The target was the putative RNA binding protein YcfA from Hyphomicrobiales, of the HicA-like mRNA interferase family.

Target sequence: MSPKRSPMTPREVVKHLRSDGWEIKRKGPGDHVQYVHPSKPGKVTVDMGVTEFPIKTLRSIFIQAGWDW

Starting minibinder sequence: SLARRRRLERQIDALFDEKSRAVKRNQRAAGERYQRLVSAGAITPAELERLKDEFAAFLDAIADSYTRQIDALERLLAQ

Backbone model:
């Protein structure tokens, strides 16, 4: 049984991404910002326009970032 | 408390787990491919950046496929 996660704001997510070495890759439409990592293939997309991420969306962000849930 | 609800919740968790494994497997495979091409001198820096962009789009398509399946199950869970 997985522990329950609390919702997070975009600023909290970005703080964790920056701490893990993710950097902005410019040119996302709207409020979406794409992050890339120098040594991890792939990308993480964060919608900066929401107040708080629903748990499902947050879990998908964790998957893209390679973080344990 | 219905057995149906618990079954749907397990299916959703399983789809998230499968998504995680698919993303990690593909990221690892892409990293190994890039390393081999660079080591062999078989790729220019510009071509490598194009491969990384193509891979990101491919990974988005994989993630979208799982998102659609999860959304369908969540709609059933809301009934």
């Amino acid at each position: 049984m997985s522990p329950k996660r609390s919702p997070m704001t975009p600023r909290e997510v970005v703080k964790h991404l920056r701490s893990d070495g993710w950097e902005i890759k410019r040119k996302g439409p709207g409020d979406h910002v794409q992050y890339v990592h120098p040594s991890k293939p792939g990308k993480v997309t964060v919608d900066m326009g929401v107040t708080e991420f629903p748990i499902k969306t947050l879990r998908s962000i964790f998957i893209q970032a390679g973080w344990d849930w | 408390s219905l057995a149906r609800r618990r079954r749907l919740e397990r299916q959703i968790d399983a789809l998230f787990d499968e998504k995680s494994r698919a993303v990690k497997r593909n990221q690892r495979a892409a990293g190994e491919r890039y390393q081999r091409l660079v080591s062999a001198g078989a790729i220019t820096p510009a071509e490598l950046e194009r491969l990384k962009d193509e891979f990101a789009a491919f990974l988005d398509a994989i993630a979208d496929s799982y998102t659609r399946q999860i959304d369908a199950l969540e709609r059933l869970l809301a009934q």

Nothing here was measured experimentally; the structures and binding effects were all computational predictions.

The first design carried A3L, near the start of the binder's first helix, where Ala3 made no lasting contact with the target. In this variant, predicted recognition of the target improved over the starting sequence, and it became the working design. Leu3 made no lasting contact either. A salt bridge appeared elsewhere, between binder Glu49 and target Lys25, but the contacts did not explain how the leucine helped.

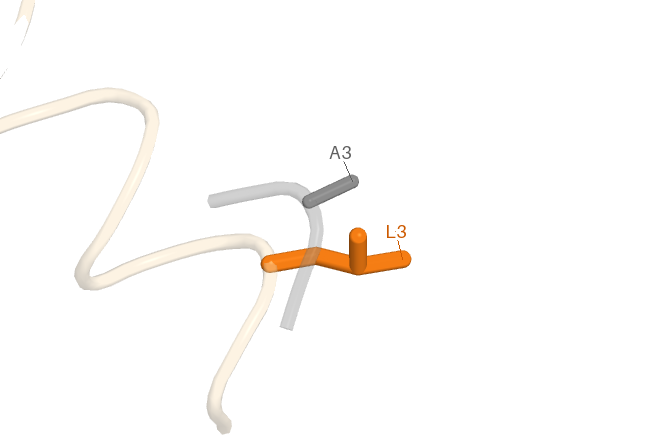
The A3L site has no target residue near enough to draw; close-ups show the old side chain in gray, the new one in orange and target residues in blue. The close-ups each come from a single predicted structure, whose polar contacts are dashed; only those that persist from model to model count as bonds in the text.

Next came A56D, on the second helix, where the binder's Ala56 rested against target Lys43. Versus the working design, it was predicted to bind better, and the edit was kept. Asp56 still leaned on Lys43, without a salt bridge. A negative charge probably suited this lysine-bearing patch, since opposite charges can attract without pairing directly.

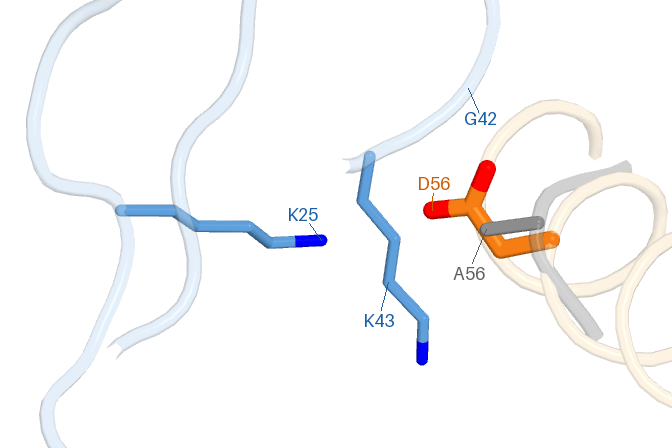
A56D, with target Lys25, Gly42 and Lys43.

K19W changed a first-helix lysine that hydrogen-bonded to target Ser60 and lay against target Ile63. Judged against the working design, it conferred a large improvement in predicted binding, and it was carried forward with A3L/A56D. Trp19 gave up the hydrogen bond and packed against both residues. Binder Lys24 also gained contact with target Gly66, and binder Asp71 regained a salt bridge to target Lys56. The broad indole ring probably covered the hydrophobic Ile63 better, and removing a positive charge beside a basic surface may have helped too.

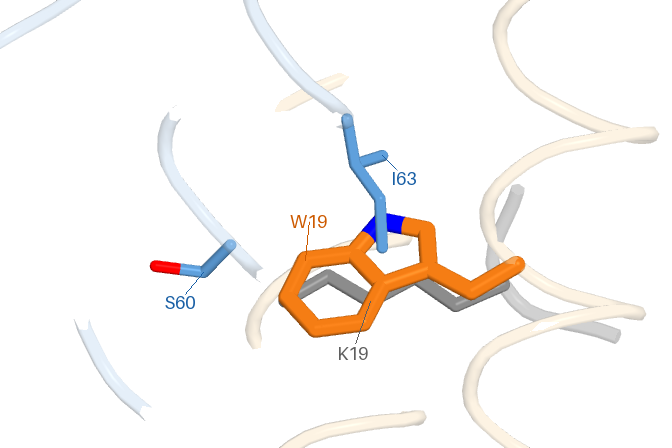
K19W, with target Ser60 and Ile63.

D56E lengthened the binder's Asp56, which by then only grazed target Gly42 and Lys43. With this edit, the modelled complex seemed about as tightly bound as the working design, so aspartate stayed. Glu56 settled against both residues and reached target Lys25 for a salt bridge. Perhaps the charge shared by the two acids mattered more than these added contacts.

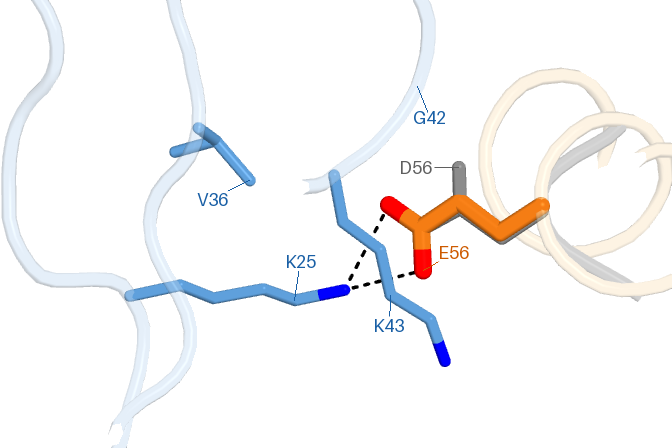
D56E, with target Lys25, Val36, Gly42 and Lys43.

One turn along the second helix, D60E altered an aspartate that formed a salt bridge with target Lys43. Compared with the working design, it was predicted to reduce affinity, and it was dropped. Glu60 found no stable partner. Although some contacts formed elsewhere, binder Tyr34 lost its packing with target Pro41, as did binder Phe55 with target Gly42. The charge was unchanged, so the pairing with Lys43 apparently depended on side-chain length.

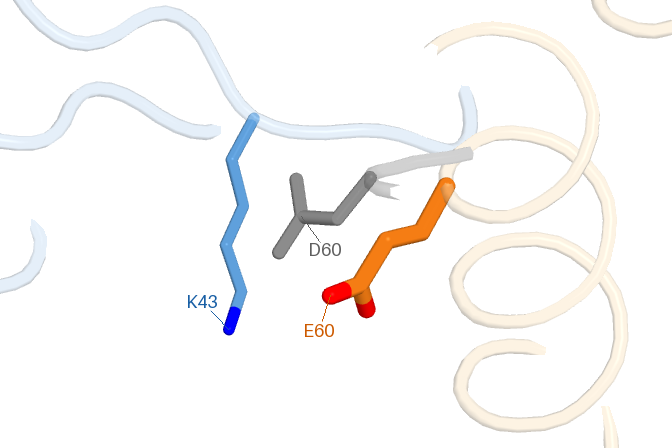
D60E, with target Lys43.

Now consider W19F, which put a smaller aromatic ring where the binder's tryptophan covered target Ser60 and Ile63. It worsened computed binding relative to the working design, and Trp19 was retained. Phe19 touched the same two residues, but binder Lys24 lost contact with target Gly66. An aromatic ring alone therefore seemed insufficient, and the larger surface of tryptophan probably counted.

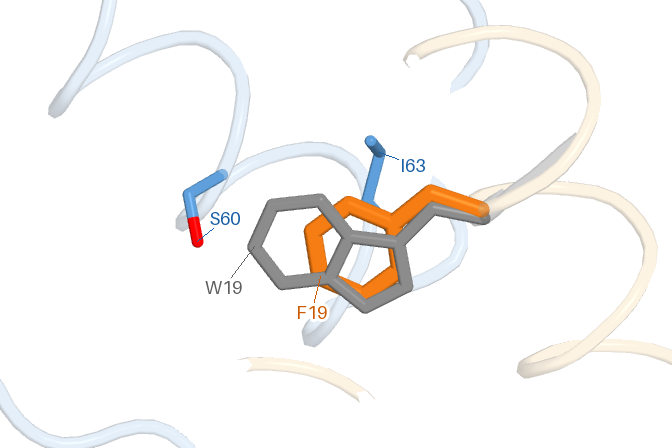
W19F, with target Ser60 and Ile63.

D60W placed a bulky, neutral side chain where the binder's Asp60 paired with target Lys43. In this variant, predicted recognition was poorer than in the working design, and the edit was set aside. Trp60 merely brushed target Thr45. Binder Asp56 took over the salt bridge to Lys43, but that apparently could not compensate. Both replacements of Asp60 had broken its ion pair, the likeliest shared cause.

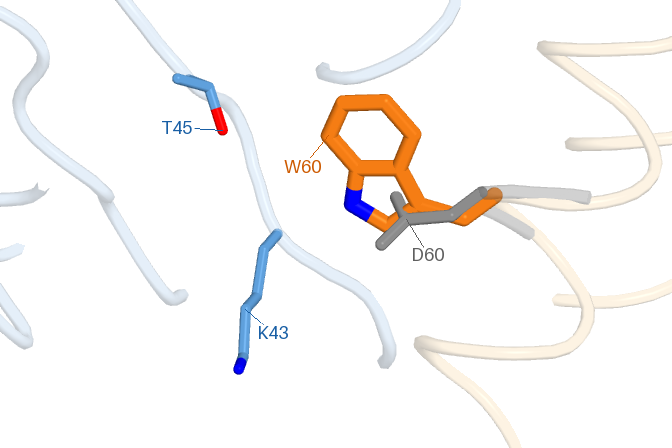
D60W, with target Lys43 and Thr45.

On the first helix, F16M replaced a phenylalanine that lay against target Lys56 and Arg59. Versus the working design, it was predicted to bind far worse, and it was discarded. Met16 kept only the contact with Arg59. Lysine and arginine have long hydrocarbon stems beneath their charged tips, and a rigid, flat ring probably supported them better than a flexible methionine could.

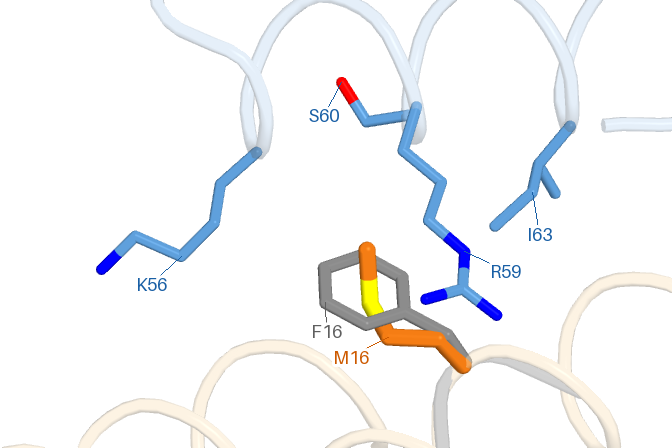
F16M, with target Lys56, Arg59, Ser60 and Ile63.

F16A cut the same side chain, the partner of target Lys56 and Arg59, down to a methyl group. Judged against the working design, it greatly diminished predicted binding and was not kept. Ala16 scarcely reached target Arg59 and Ile63. Binder Asp13 and Asp17 both lost their salt bridges to Arg59, which paired with binder Glu74 instead, and binder Ser20 came away from Ile63. This suggested that the ring also helped position Arg59 for its neighbours.

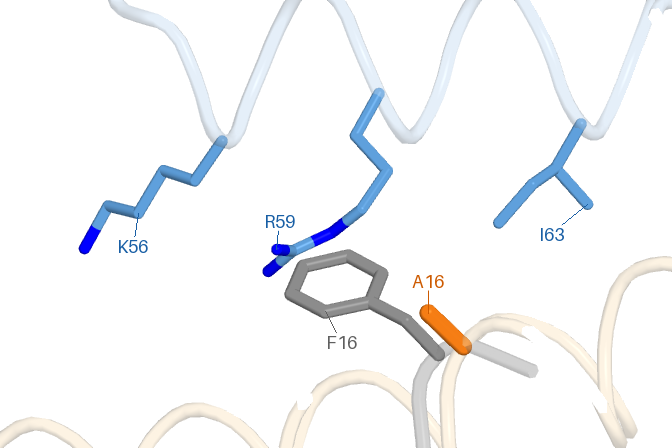
F16A, with target Lys56, Arg59 and Ile63.

F55L edited the second helix, where the binder's Phe55 sat against Pro41 and Gly42 in a target loop. With leucine there, the modelled complex seemed more loosely bound than the working design, so Phe55 stayed. Leu55 touched only Pro41. Despite some new contacts elsewhere, binder Tyr34 lost its packing with that proline, and binder Gln27 lost its hydrogen bond to the proline's backbone. A flat ring probably fitted the proline and the exposed glycine backbone better than a branched side chain.

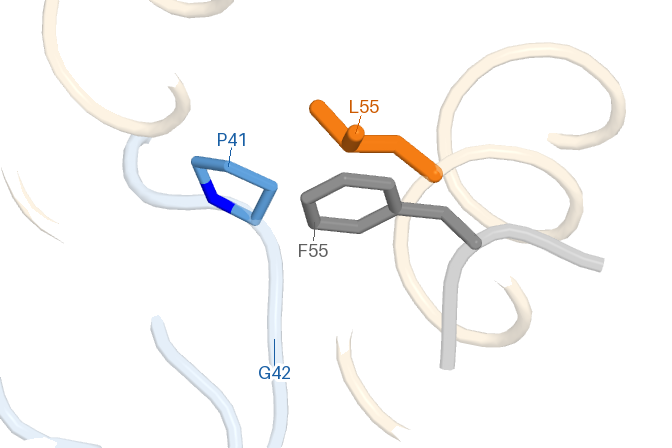
F55L, with target Pro41 and Gly42.

Q27R changed a first-helix glutamine that hydrogen-bonded to the backbone of target Pro41 and Gln64. Compared with the working design, it was predicted to roughly preserve affinity, and it was not adopted. Arg27 kept both hydrogen bonds and added packing against target Lys40 and Pro41. Either side chain could apparently serve as the donor, and any benefit of the packing may have been offset by placing a positive charge near Lys40.

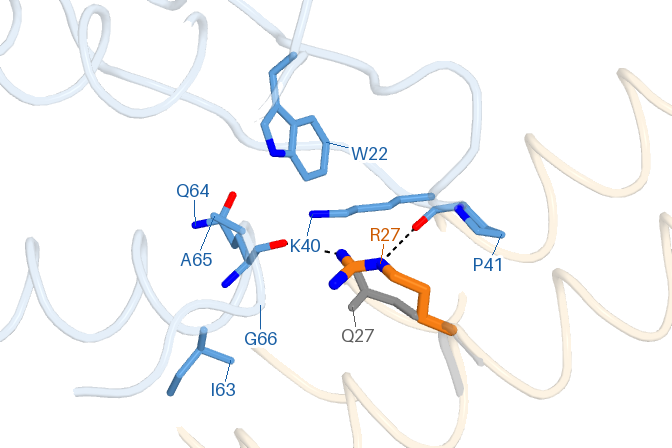
Q27R, with nearby target residues including Lys40, Pro41 and Gln64.

Take next F16V, which put a short, branched side chain where the binder's ring met target Lys56 and Arg59. It worsened computed binding relative to the working design and was dropped. Val16 touched target Arg59 and Trp69, while binder Asp13 and Asp17 lost their bridges to Arg59 and binder Ser20 left target Ile63. Hydrophobic character alone seemed unable to replace the ring. The contacts did not explain why valine cost less than methionine.

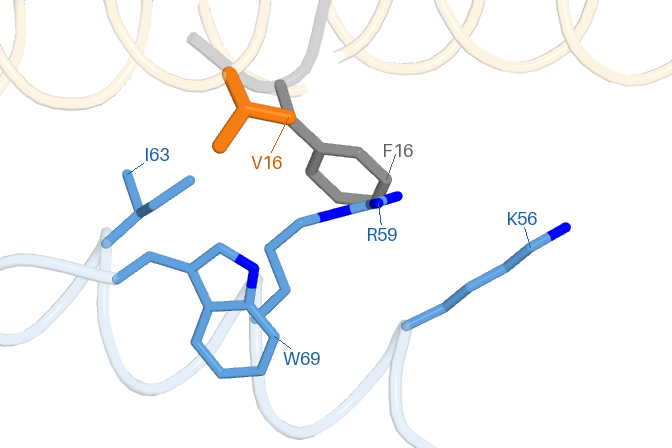
F16V, with target Lys56, Arg59, Ile63 and Trp69.

D64E lengthened a second-helix aspartate that had no persistent contact with the target. In this variant, predicted recognition was about equal to that of the working design, which stood unchanged. Glu64 found no partner either, so the conservative swap presumably had little to disturb.

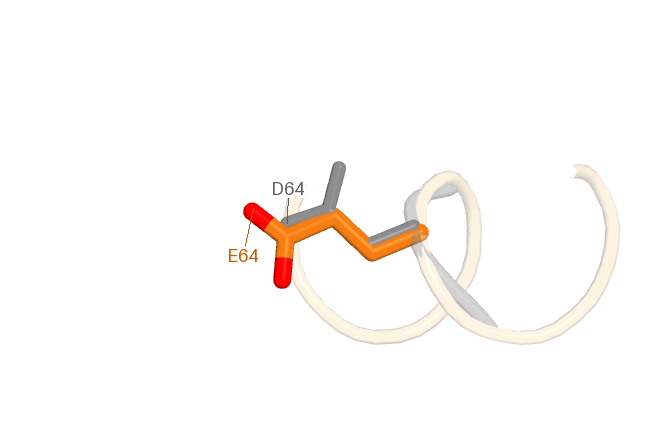
D64E, with no target residue close enough to show.

F16D introduced an acid in place of the binder's ring beside target Lys56 and Arg59. Versus the working design, it was predicted to bind much more weakly, and it was rejected. Asp16 did form a salt bridge with Arg59, and it touched target Trp69, but binder Asp13 and Asp17 lost their own bridges to the arginine. The new acid probably competed with its neighbours for one partner while giving up the aromatic surface.

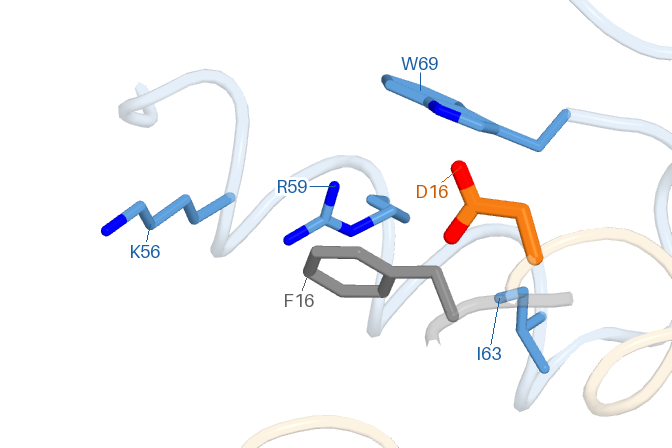
F16D, with target Lys56, Arg59, Ile63 and Trp69.

D17S removed the charge from a first-helix aspartate paired with target Arg59. Judged against the working design, it conferred essentially no change in predicted binding, and Asp17 remained. Ser17 made only glancing contact with the arginine. This salt bridge seemed dispensable, perhaps because binder Asp13 and Phe16 still held Arg59.

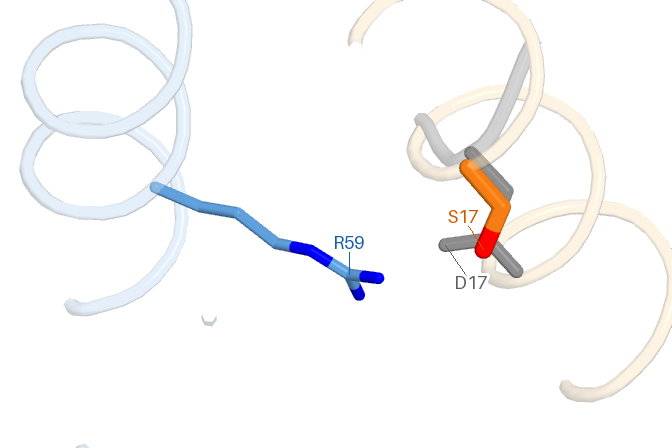
D17S, with target Arg59.

F16Y added a hydroxyl to the binder's ring where it rested on target Lys56 and Arg59. With this edit, the modelled complex seemed about as tightly bound as the working design, which kept its phenylalanine. Tyr16 packed against Arg59 but not Lys56, and the neighbouring salt bridges survived. Methionine had shown the same contacts and fared far worse, so the ring itself probably mattered more than touching Lys56.

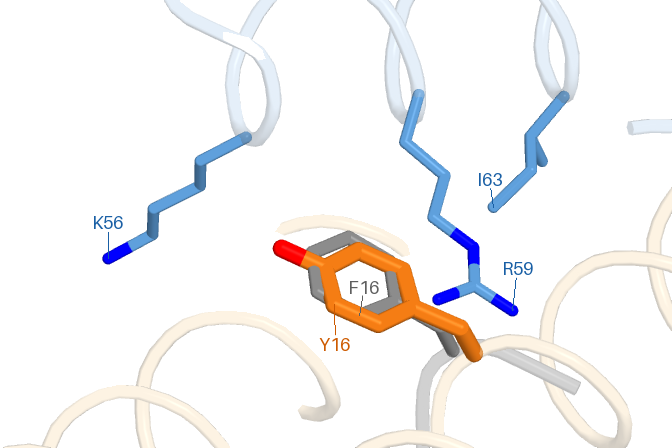
F16Y, with target Lys56, Arg59 and Ile63.

F16W enlarged the binder's ring at that same contact with target Lys56 and Arg59. Compared with the working design, it was predicted to leave affinity about the same, and it was not taken up. Trp16 touched both residues and reached target Ile63, while binder Asp13 lost its bridge to Arg59. The gain and loss may have cancelled, and the result again fitted a preference for an aromatic face.

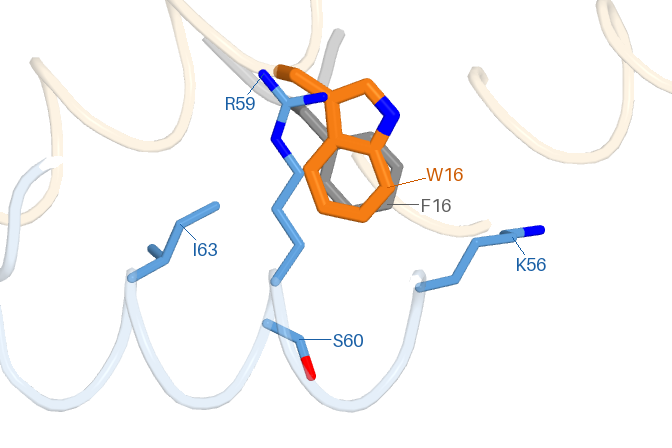
F16W, with target Lys56, Arg59, Ser60 and Ile63.

Consider D13E, which lengthened a first-helix aspartate salt-bridged to target Arg59. It left computed binding about level with the working design, so Asp13 stayed. Glu13 maintained the bridge, although binder Phe16 lost contact with target Lys56. Unlike binder position 60, this site apparently accommodated either length of acid.

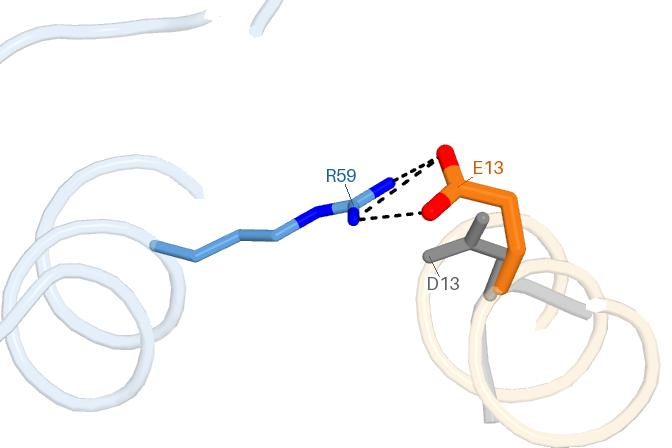
D13E, with target Arg59.

The best design overall was A3L/K19W/A56D. It was predicted to bind far better than the starting minibinder, and its interface was modelled with confidence.

Final sequence: SLLRRRRLERQIDALFDEWSRAVKRNQRAAGERYQRLVSAGAITPAELERLKDEFDAFLDAIADSYTRQIDALERLLAQ

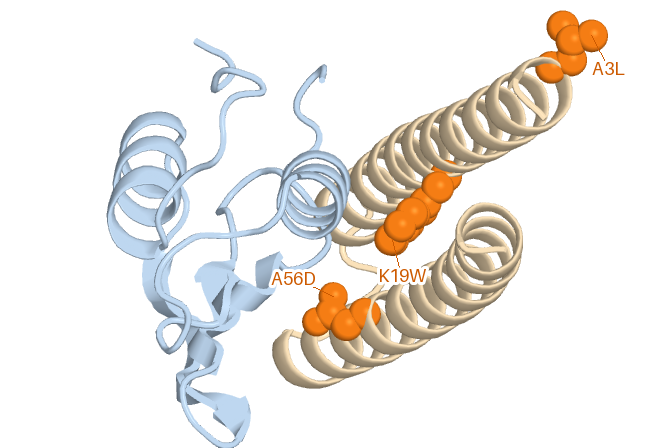
The whole final complex, with the target in pale blue, the binder in pale orange and the side chains of A3L/K19W/A56D as orange spheres.

What, then, did this target want from a binder? The predictions favored aromatic side chains at three binder positions. Position 19 did best with tryptophan over target Ser60 and Ile63, the edit that gave the largest predicted gain. Position 16 needed a ring against target Arg59, with phenylalanine, tyrosine and tryptophan about equal. Position 55 preferred phenylalanine to leucine against the target's Pro41 and Gly42.

Around those rings, the predictions favored acids facing the target's basic residues: specifically aspartate at binder position 60, paired with target Lys43, and either acid at binder position 56. Elsewhere on the binder, position 13 accepted either acid, position 17 tolerated serine, and position 27 could bond to the target backbone through glutamine or arginine. Leucine was favored at position 3 for no evident reason.

The changes to avoid in the binder, according to these predictions, were a non-aromatic residue at 16, even one with a complementary charge, lysine or a smaller ring at 19, leucine at 55, and a longer or bulkier side chain at 60.